Interviewer: The target is a NIPSNAP domain-containing protein from Pseudomonadota.

Target sequence: MIYEIRDYHYRRDIFADYVQWAEIAVVVLRDKLDVVGFWIDEGEYPAEVAGSDPQTSSIGSANVTWIIRWESKSQRDELLKTAFTGDAWDAVMAKHPDPKGYLQMVSRFMQDM

Starting minibinder: GKKRKLTAEEVQAMPPEEKKVLALKIIKNAAQEYDDNSPEMQDLRELARAYQRGEFPKGYEVIIDGEDGDEEIVRFVPASEAAAQ

Predicted starting complex, target first:
Amino acid sequence: MIYEIRDYHYRRDIFADYVQWAEIAVVVLRDKLDVVGFWIDEGEYPAEVAGSDPQTSSIGSANVTWIIRWESKSQRDELLKTAFTGDAWDAVMAKHPDPKGYLQMVSRFMQDM
Amino acid sequence: GKKRKLTAEEVQAMPPEEKKVLALKIIKNAAQEYDDNSPEMQDLRELARAYQRGEFPKGYEVIIDGEDGDEEIVRFVPASEAAAQ
């Protein structure tokens, strides 16, 4: 088992529109993907940054995080080719508030301990 | 073609795979037909939020219009509107 942690820094000035869109989009995503969770940060609580050498970013912390469970990296690479396709996805994606609003998208691949 | 109405209780009792197919049809049809600020899209967002909790929202019904497996139109509407149809 591996877990793909997807972190997005989405444009804050239109983030409410993104959240409304994402509420619907997640239902479609769960059709093809084993989604462990999908979370948003609307800014109610400041991020807490600590450690011996903490770093900050000019675009802030990620405000969208979602996690996909895969049997293997090979399964992920194969299935992801068609994960964002299909009539329902195309219809939902056509309503996306701004596809260029993803300032940064990061995928990390983590193993079970 | 047949028109079929499903109450919230009937939807909740459906097998999970059938509920998924129903939800995808509702989403596809609504996304193609309605503006983002329409009452229909607001209702769809309520459905999506409830669906994430494993629930179907009370006060709403599903109308299925068309032949089995072919070009079904699936709408998610307030129960008062479903009764009028």

All structures and outcomes here are computed predictions, with no binding measurements behind them.

The first mutant combines L44F and R49K. In the binder's third helix, Leu44 rests against target Ile24, and Arg49 forms a salt bridge with target Glu23. Does predicted binding rise?

Designer: No, it falls. Phe44 still meets Ile24, but binder Ile27 and Ala48 lose contact with it, and Lys49 hardly reaches Glu23. Crowding by the ring or the lost salt bridge could be responsible.

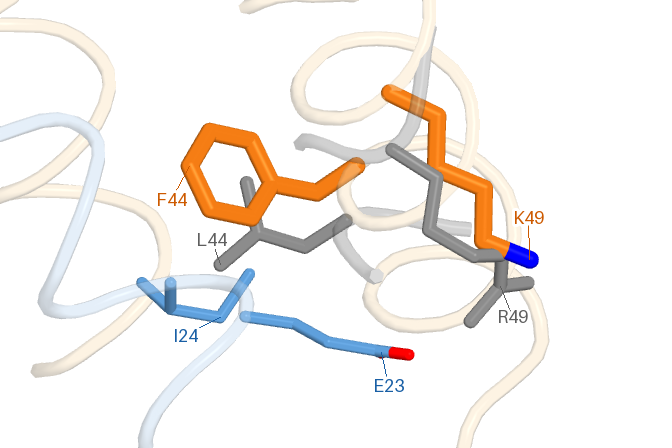
L44F and R49K beside target Glu23 and Ile24, with old side chains in gray, new ones in orange and target residues in blue. Dashes in these pictures mark polar contacts in a single prediction; a bond that most other predictions lack is treated as absent in the text.

Interviewer: Take A31F with R49Q. Ala31, in the binder's second helix, touches target Ala91 and Lys95, while Arg49 pairs with Glu23. Is predicted binding unchanged?

Designer: No, it goes down. Phe31 adds contacts with target Ile24 and Val92, while Gln49 hydrogen-bonds to Glu23 without the charge pairing. Either swap could account for the drop.

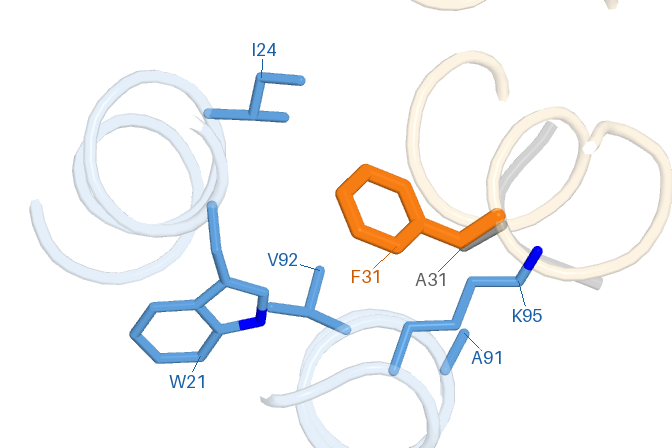
A31F among target Trp21, Ile24, Ala91, Val92 and Lys95.

Interviewer: Which way does predicted affinity move with R49N alone, at that same salt bridge?

Designer: Downward, and the binder has no reliable placement. With all three replacements faring worse, I infer that Glu23 favors arginine's combination of reach, positive charge and a broad hydrogen-bonding tip.

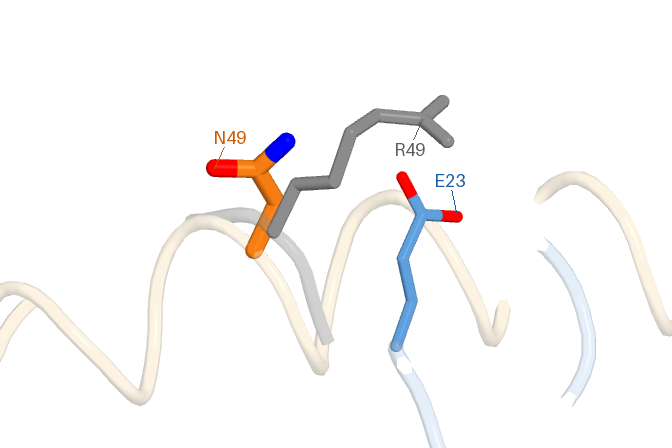
R49N near target Glu23.

Interviewer: Binder Lys28 lies against target Asp87 and Ala88, forming a salt bridge with the aspartate. Tyr34, in the following loop, makes a backbone hydrogen bond to target Lys95. Is K28F with Y34P a predicted upgrade?

Designer: No, it's a large downgrade, with no dependable pose. Phenylalanine cannot form the salt bridge, and proline restricts the backbone, so either might do the damage.

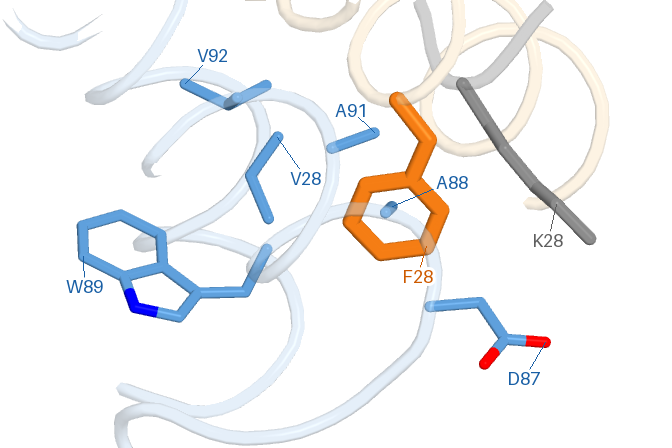
K28F, laid onto the earlier design's pose, near target Asp87, Ala88 and Trp89.

Interviewer: Rate Y34F with A48K for predicted binding. Tyr34 has that backbone bond, and binder Ala48 sits against target Ile24.

Designer: Very harmful, most likely, and the pose is uncertain. A long, charged lysine may fit poorly against Ile24, but the loss of tyrosine's hydroxyl could matter too.

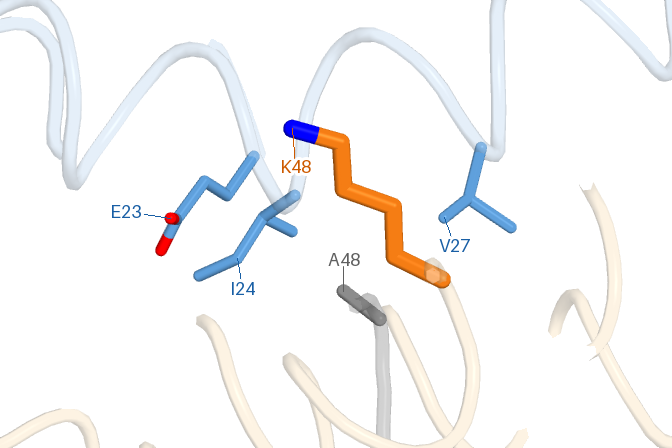
A48K near target Glu23, Ile24 and Val27.

Interviewer: Asp36, in the binder's loop, forms a salt bridge with target Lys95. Does predicted binding rise with D36N?

Designer: Yes, it rises, and this becomes the best design so far. Asn36 only grazes Lys95, so the contacts don't explain the gain. Exposed salt bridges often contribute little, because water competes for both charges.

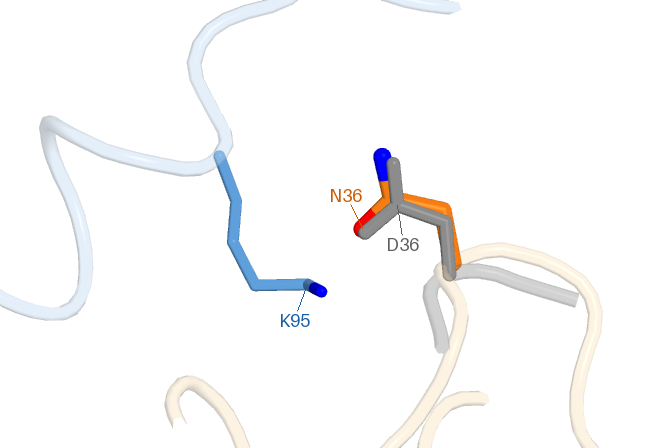
D36N beside target Lys95.

Interviewer: On that design, Tyr34 keeps its backbone bond, and binder Gln52 only brushes target Glu23, Val26 and Arg30. Does Y34E with Q52I leave predicted binding unchanged?

Designer: No, it goes down sharply, and no trustworthy pose emerges. One swap trades an aromatic ring for a charge and the other removes a polar tip, but their effects can't be separated.

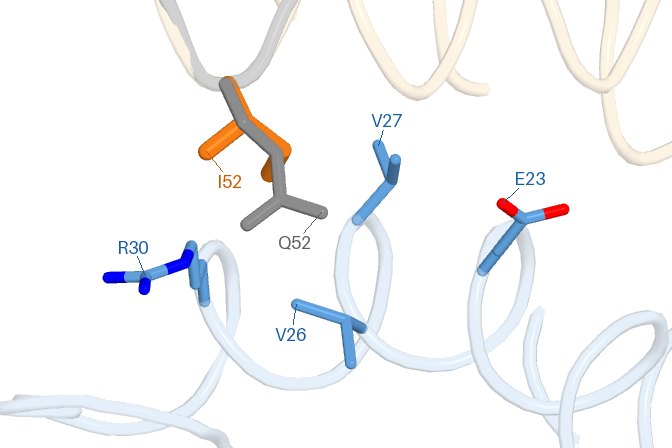
Q52I near target Glu23, Val26, Val27 and Arg30.

Interviewer: Now A31F with L47F. Binder Ala31 touches Ala91 and Lys95, with a backbone hydrogen bond to the lysine. Leu47, in the third helix, has no stable target contact. Where does predicted affinity move?

Designer: Upward, by a lot, so both swaps join D36N in the best design so far. Phe31 keeps the old contacts and adds target Trp21, Ile24 and Val92, apparently filling a hydrophobic patch that alanine cannot span. Binder Asn36 gains a hydrogen bond to the Lys95 backbone and Gln52 meets target Val27, though binder Met41 leaves Lys95.

Phe47 makes no lasting target contact but might support the binder's fold, so the credit belongs to the pair. The earlier drop with A31F may reflect its partner, R49Q, although that mutant also lacked Asn36 and Phe47.

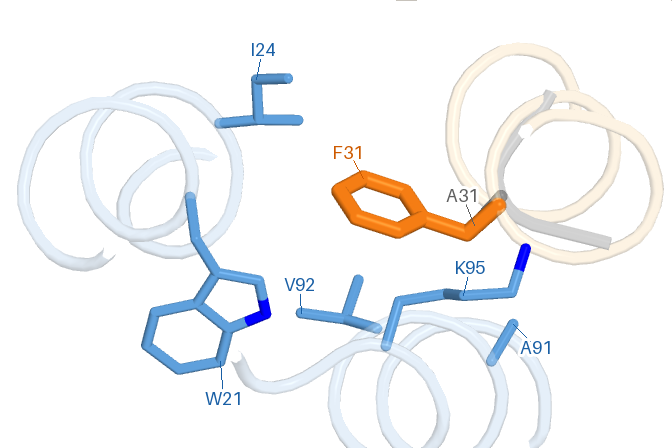
A31F with target Trp21, Ile24, Ala91, Val92 and Lys95.

Interviewer: Is F31D with D70E a predicted upgrade on that? Phe31 covers the hydrophobic patch, while Asp70, in a binder loop, has no regular target contact.

Designer: No, it's a steep downgrade. Asp31 scarcely touches Lys95, Asn36 loses its hydrogen bond, and binder Glu71 comes near the like-charged target Asp87. Glu70 still makes no stable contact. I suspect the lost ring most, though this mutant doesn't isolate it.

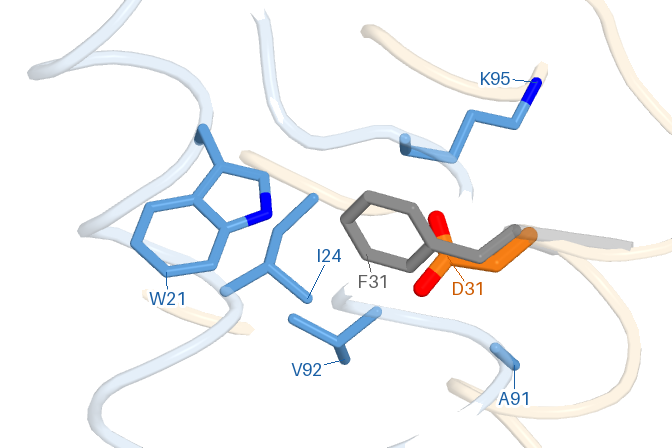
F31D facing target Trp21, Ile24, Ala91, Val92 and Lys95.

Interviewer: How does F31R alone, on the same patch, rate for predicted binding?

Designer: Very harmful, most likely. Arg31 reaches Ile24, Ala91, Val92 and Lys95, but loses Trp21 and the backbone bond. Binder Lys28 also leaves Ala88, and Gln52 leaves Val27. Size alone seems insufficient, since arginine brings a charge to a nonpolar surface beside a lysine.

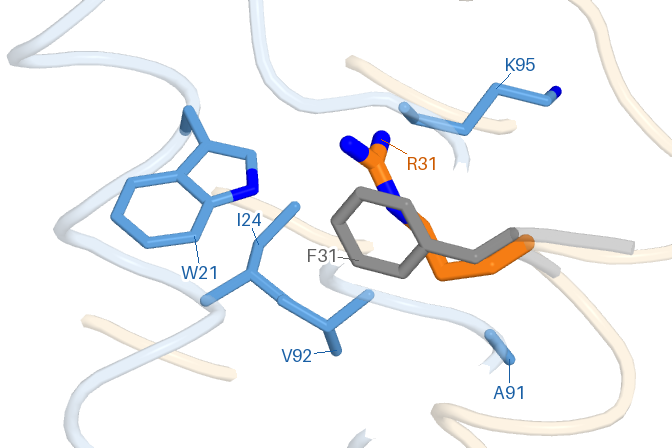
F31R among target Trp21, Ile24, Ala91, Val92 and Lys95.

Interviewer: F31Q with Y34L changes both the ring on that patch and the loop residue bonded to Lys95. Does predicted binding rise?

Designer: No, it falls a long way, with no credible pose. Glutamine is probably too polar for the patch, but removing both aromatic rings together leaves the cause open.

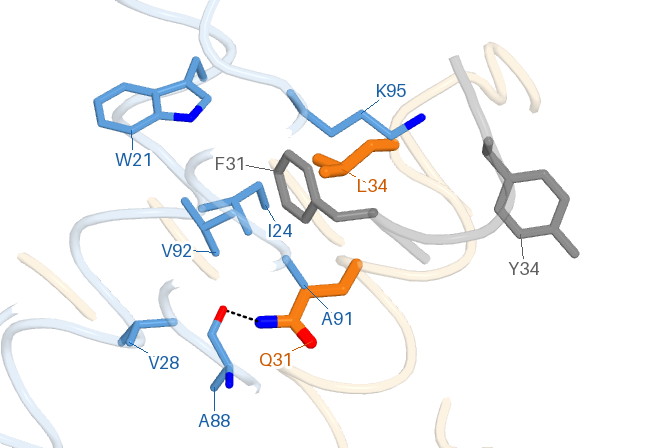
F31Q and Y34L near target Trp21, Ile24, Val92 and Lys95.

Interviewer: Tyr34's link to Lys95 is a backbone hydrogen bond. Does Y34M alone leave predicted binding unchanged?

Designer: No, it drops heavily, and the binder's placement becomes uncertain. So the side chain matters, even though the contacts don't show why. Tyrosine may hold the loop in shape.

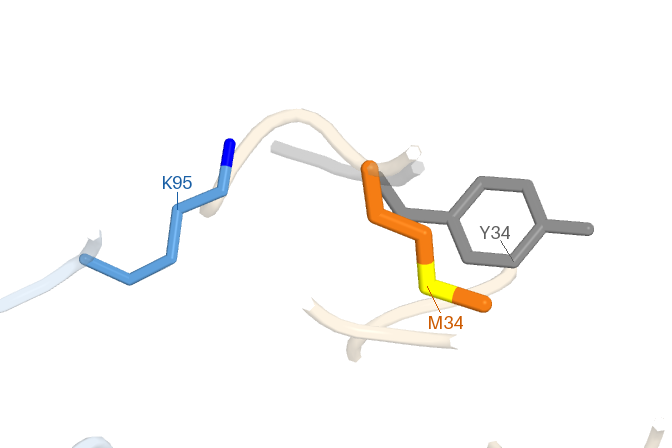
Y34M near target Lys95.

Interviewer: Tyr51, in the binder's third helix, leans on target Val27. Which way does Y51L move predicted affinity?

Designer: Steeply downward. Leu51 makes only glancing contact with Val27, and neighboring Gln52 loses both its Val27 contact and its hydrogen bond to target Arg30. Leucine is hydrophobic, but probably too short to replace the ring.

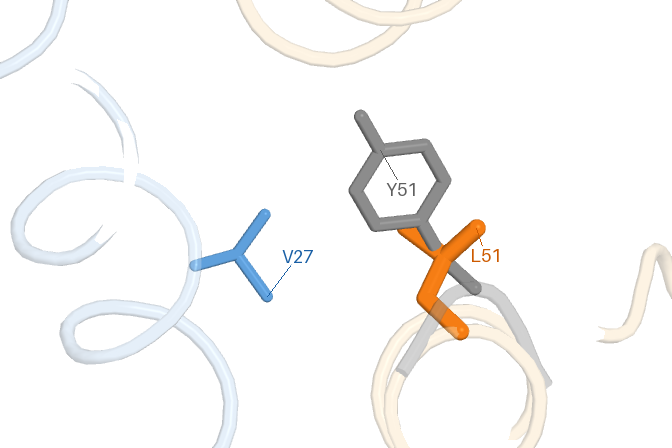
Y51L beside target Val27.

Interviewer: Is Y51M, at the same Val27 contact, a predicted upgrade over the best design so far?

Designer: No, it's a downgrade, though a smaller one than leucine. Met51 has no lasting target contact, and Gln52 again leaves Val27. Both results suggest that tyrosine's broad ring supports this edge of the interface.

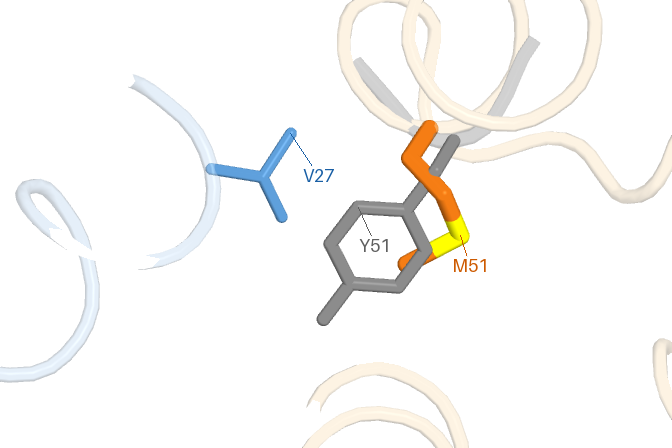
Y51M beside target Val27.

Interviewer: Rate Y34D for predicted binding. It puts a negative charge where Tyr34 makes its backbone bond to the positive Lys95.

Designer: Very harmful, most likely. Asp34 retains that bond, but Phe31 loses Trp21 and its own backbone bond, and Lys28 slips off Ala88. This fits the idea that tyrosine helps position the neighboring helix.

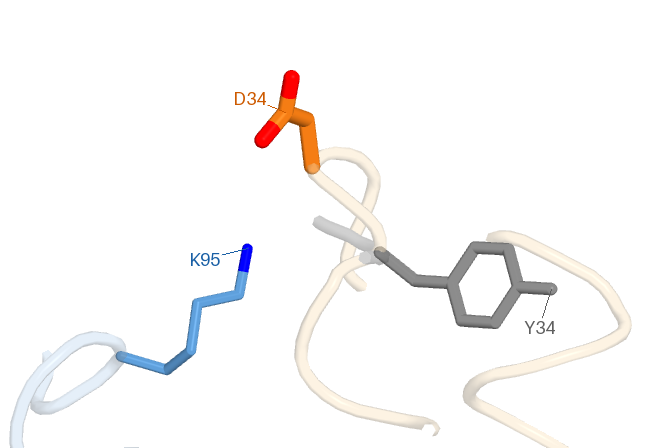
Y34D near target Lys95.

Interviewer: Consider E17Q with N36D. Glu17, in the binder's second helix, has no consistent target contact, and Asn36 hydrogen-bonds to the Lys95 backbone. Does predicted binding rise?

Designer: No, it falls substantially. Asp36 regains the salt bridge in place of that hydrogen bond, Phe31 loses Trp21, and Gln17 stays out of steady contact. The result agrees with the earlier preference for asparagine, though E17Q may contribute.

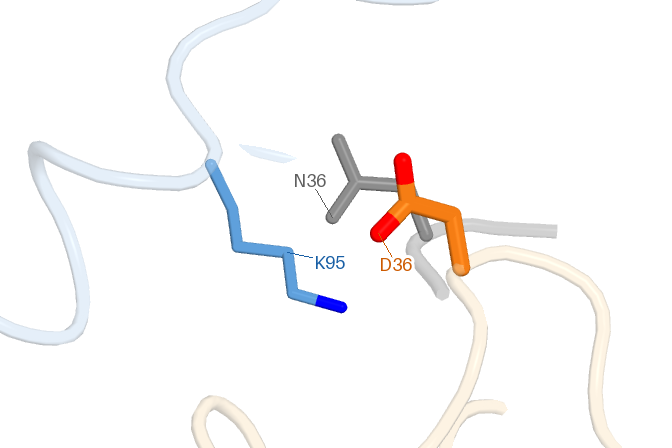
N36D beside target Lys95.

Interviewer: Which design comes out best overall?

Designer: The one carrying A31F, D36N and L47F. Its predicted binding is far better than the starting design's, and its interface is modelled with confidence.

Final sequence: GKKRKLTAEEVQAMPPEEKKVLALKIIKNAFQEYDNNSPEMQDLREFARAYQRGEFPKGYEVIIDGEDGDEEIVRFVPASEAAAQ

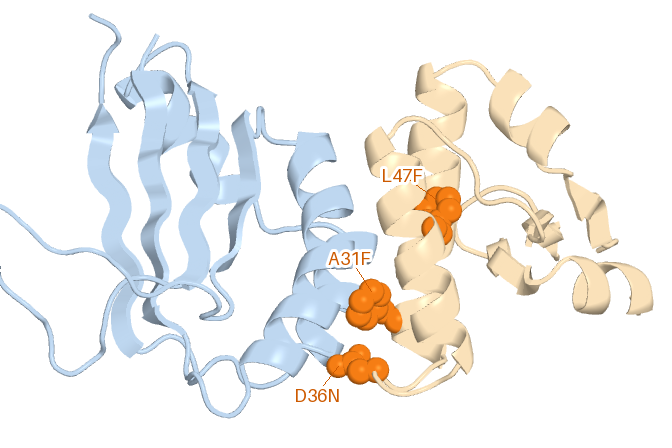
The final complex, with the target pale blue, the binder pale orange and the side chains that differ from the start as orange spheres.

Interviewer: What does this target want from a binder?

Designer: The predictions favor nonpolar cover for its helical face. Binder Phe31 spans target Trp21, Ile24, Ala91, Val92 and Lys95, and the best design pairs it with Phe47. Binder Leu44 and the small Ala48 fit against target Ile24, while Tyr51 covers target Val27. Binder Leu24 and Ile27 also pack against this face, around target Val28, but no swap probes them.

Around that center, the predictions favor arginine at binder position 49 for target Glu23, neutral asparagine at 36 for the Lys95 backbone, and tyrosine at 34, where every mutant fares far worse. Binder Lys28 pairs with target Asp87, and Gln52 with target Arg30, though neither is changed alone.

They argue against charged or polar side chains at binder position 31, aliphatic replacements for Tyr51, and shortening Arg49. They also caution against placing an acid near target Lys95 just because a salt bridge is possible.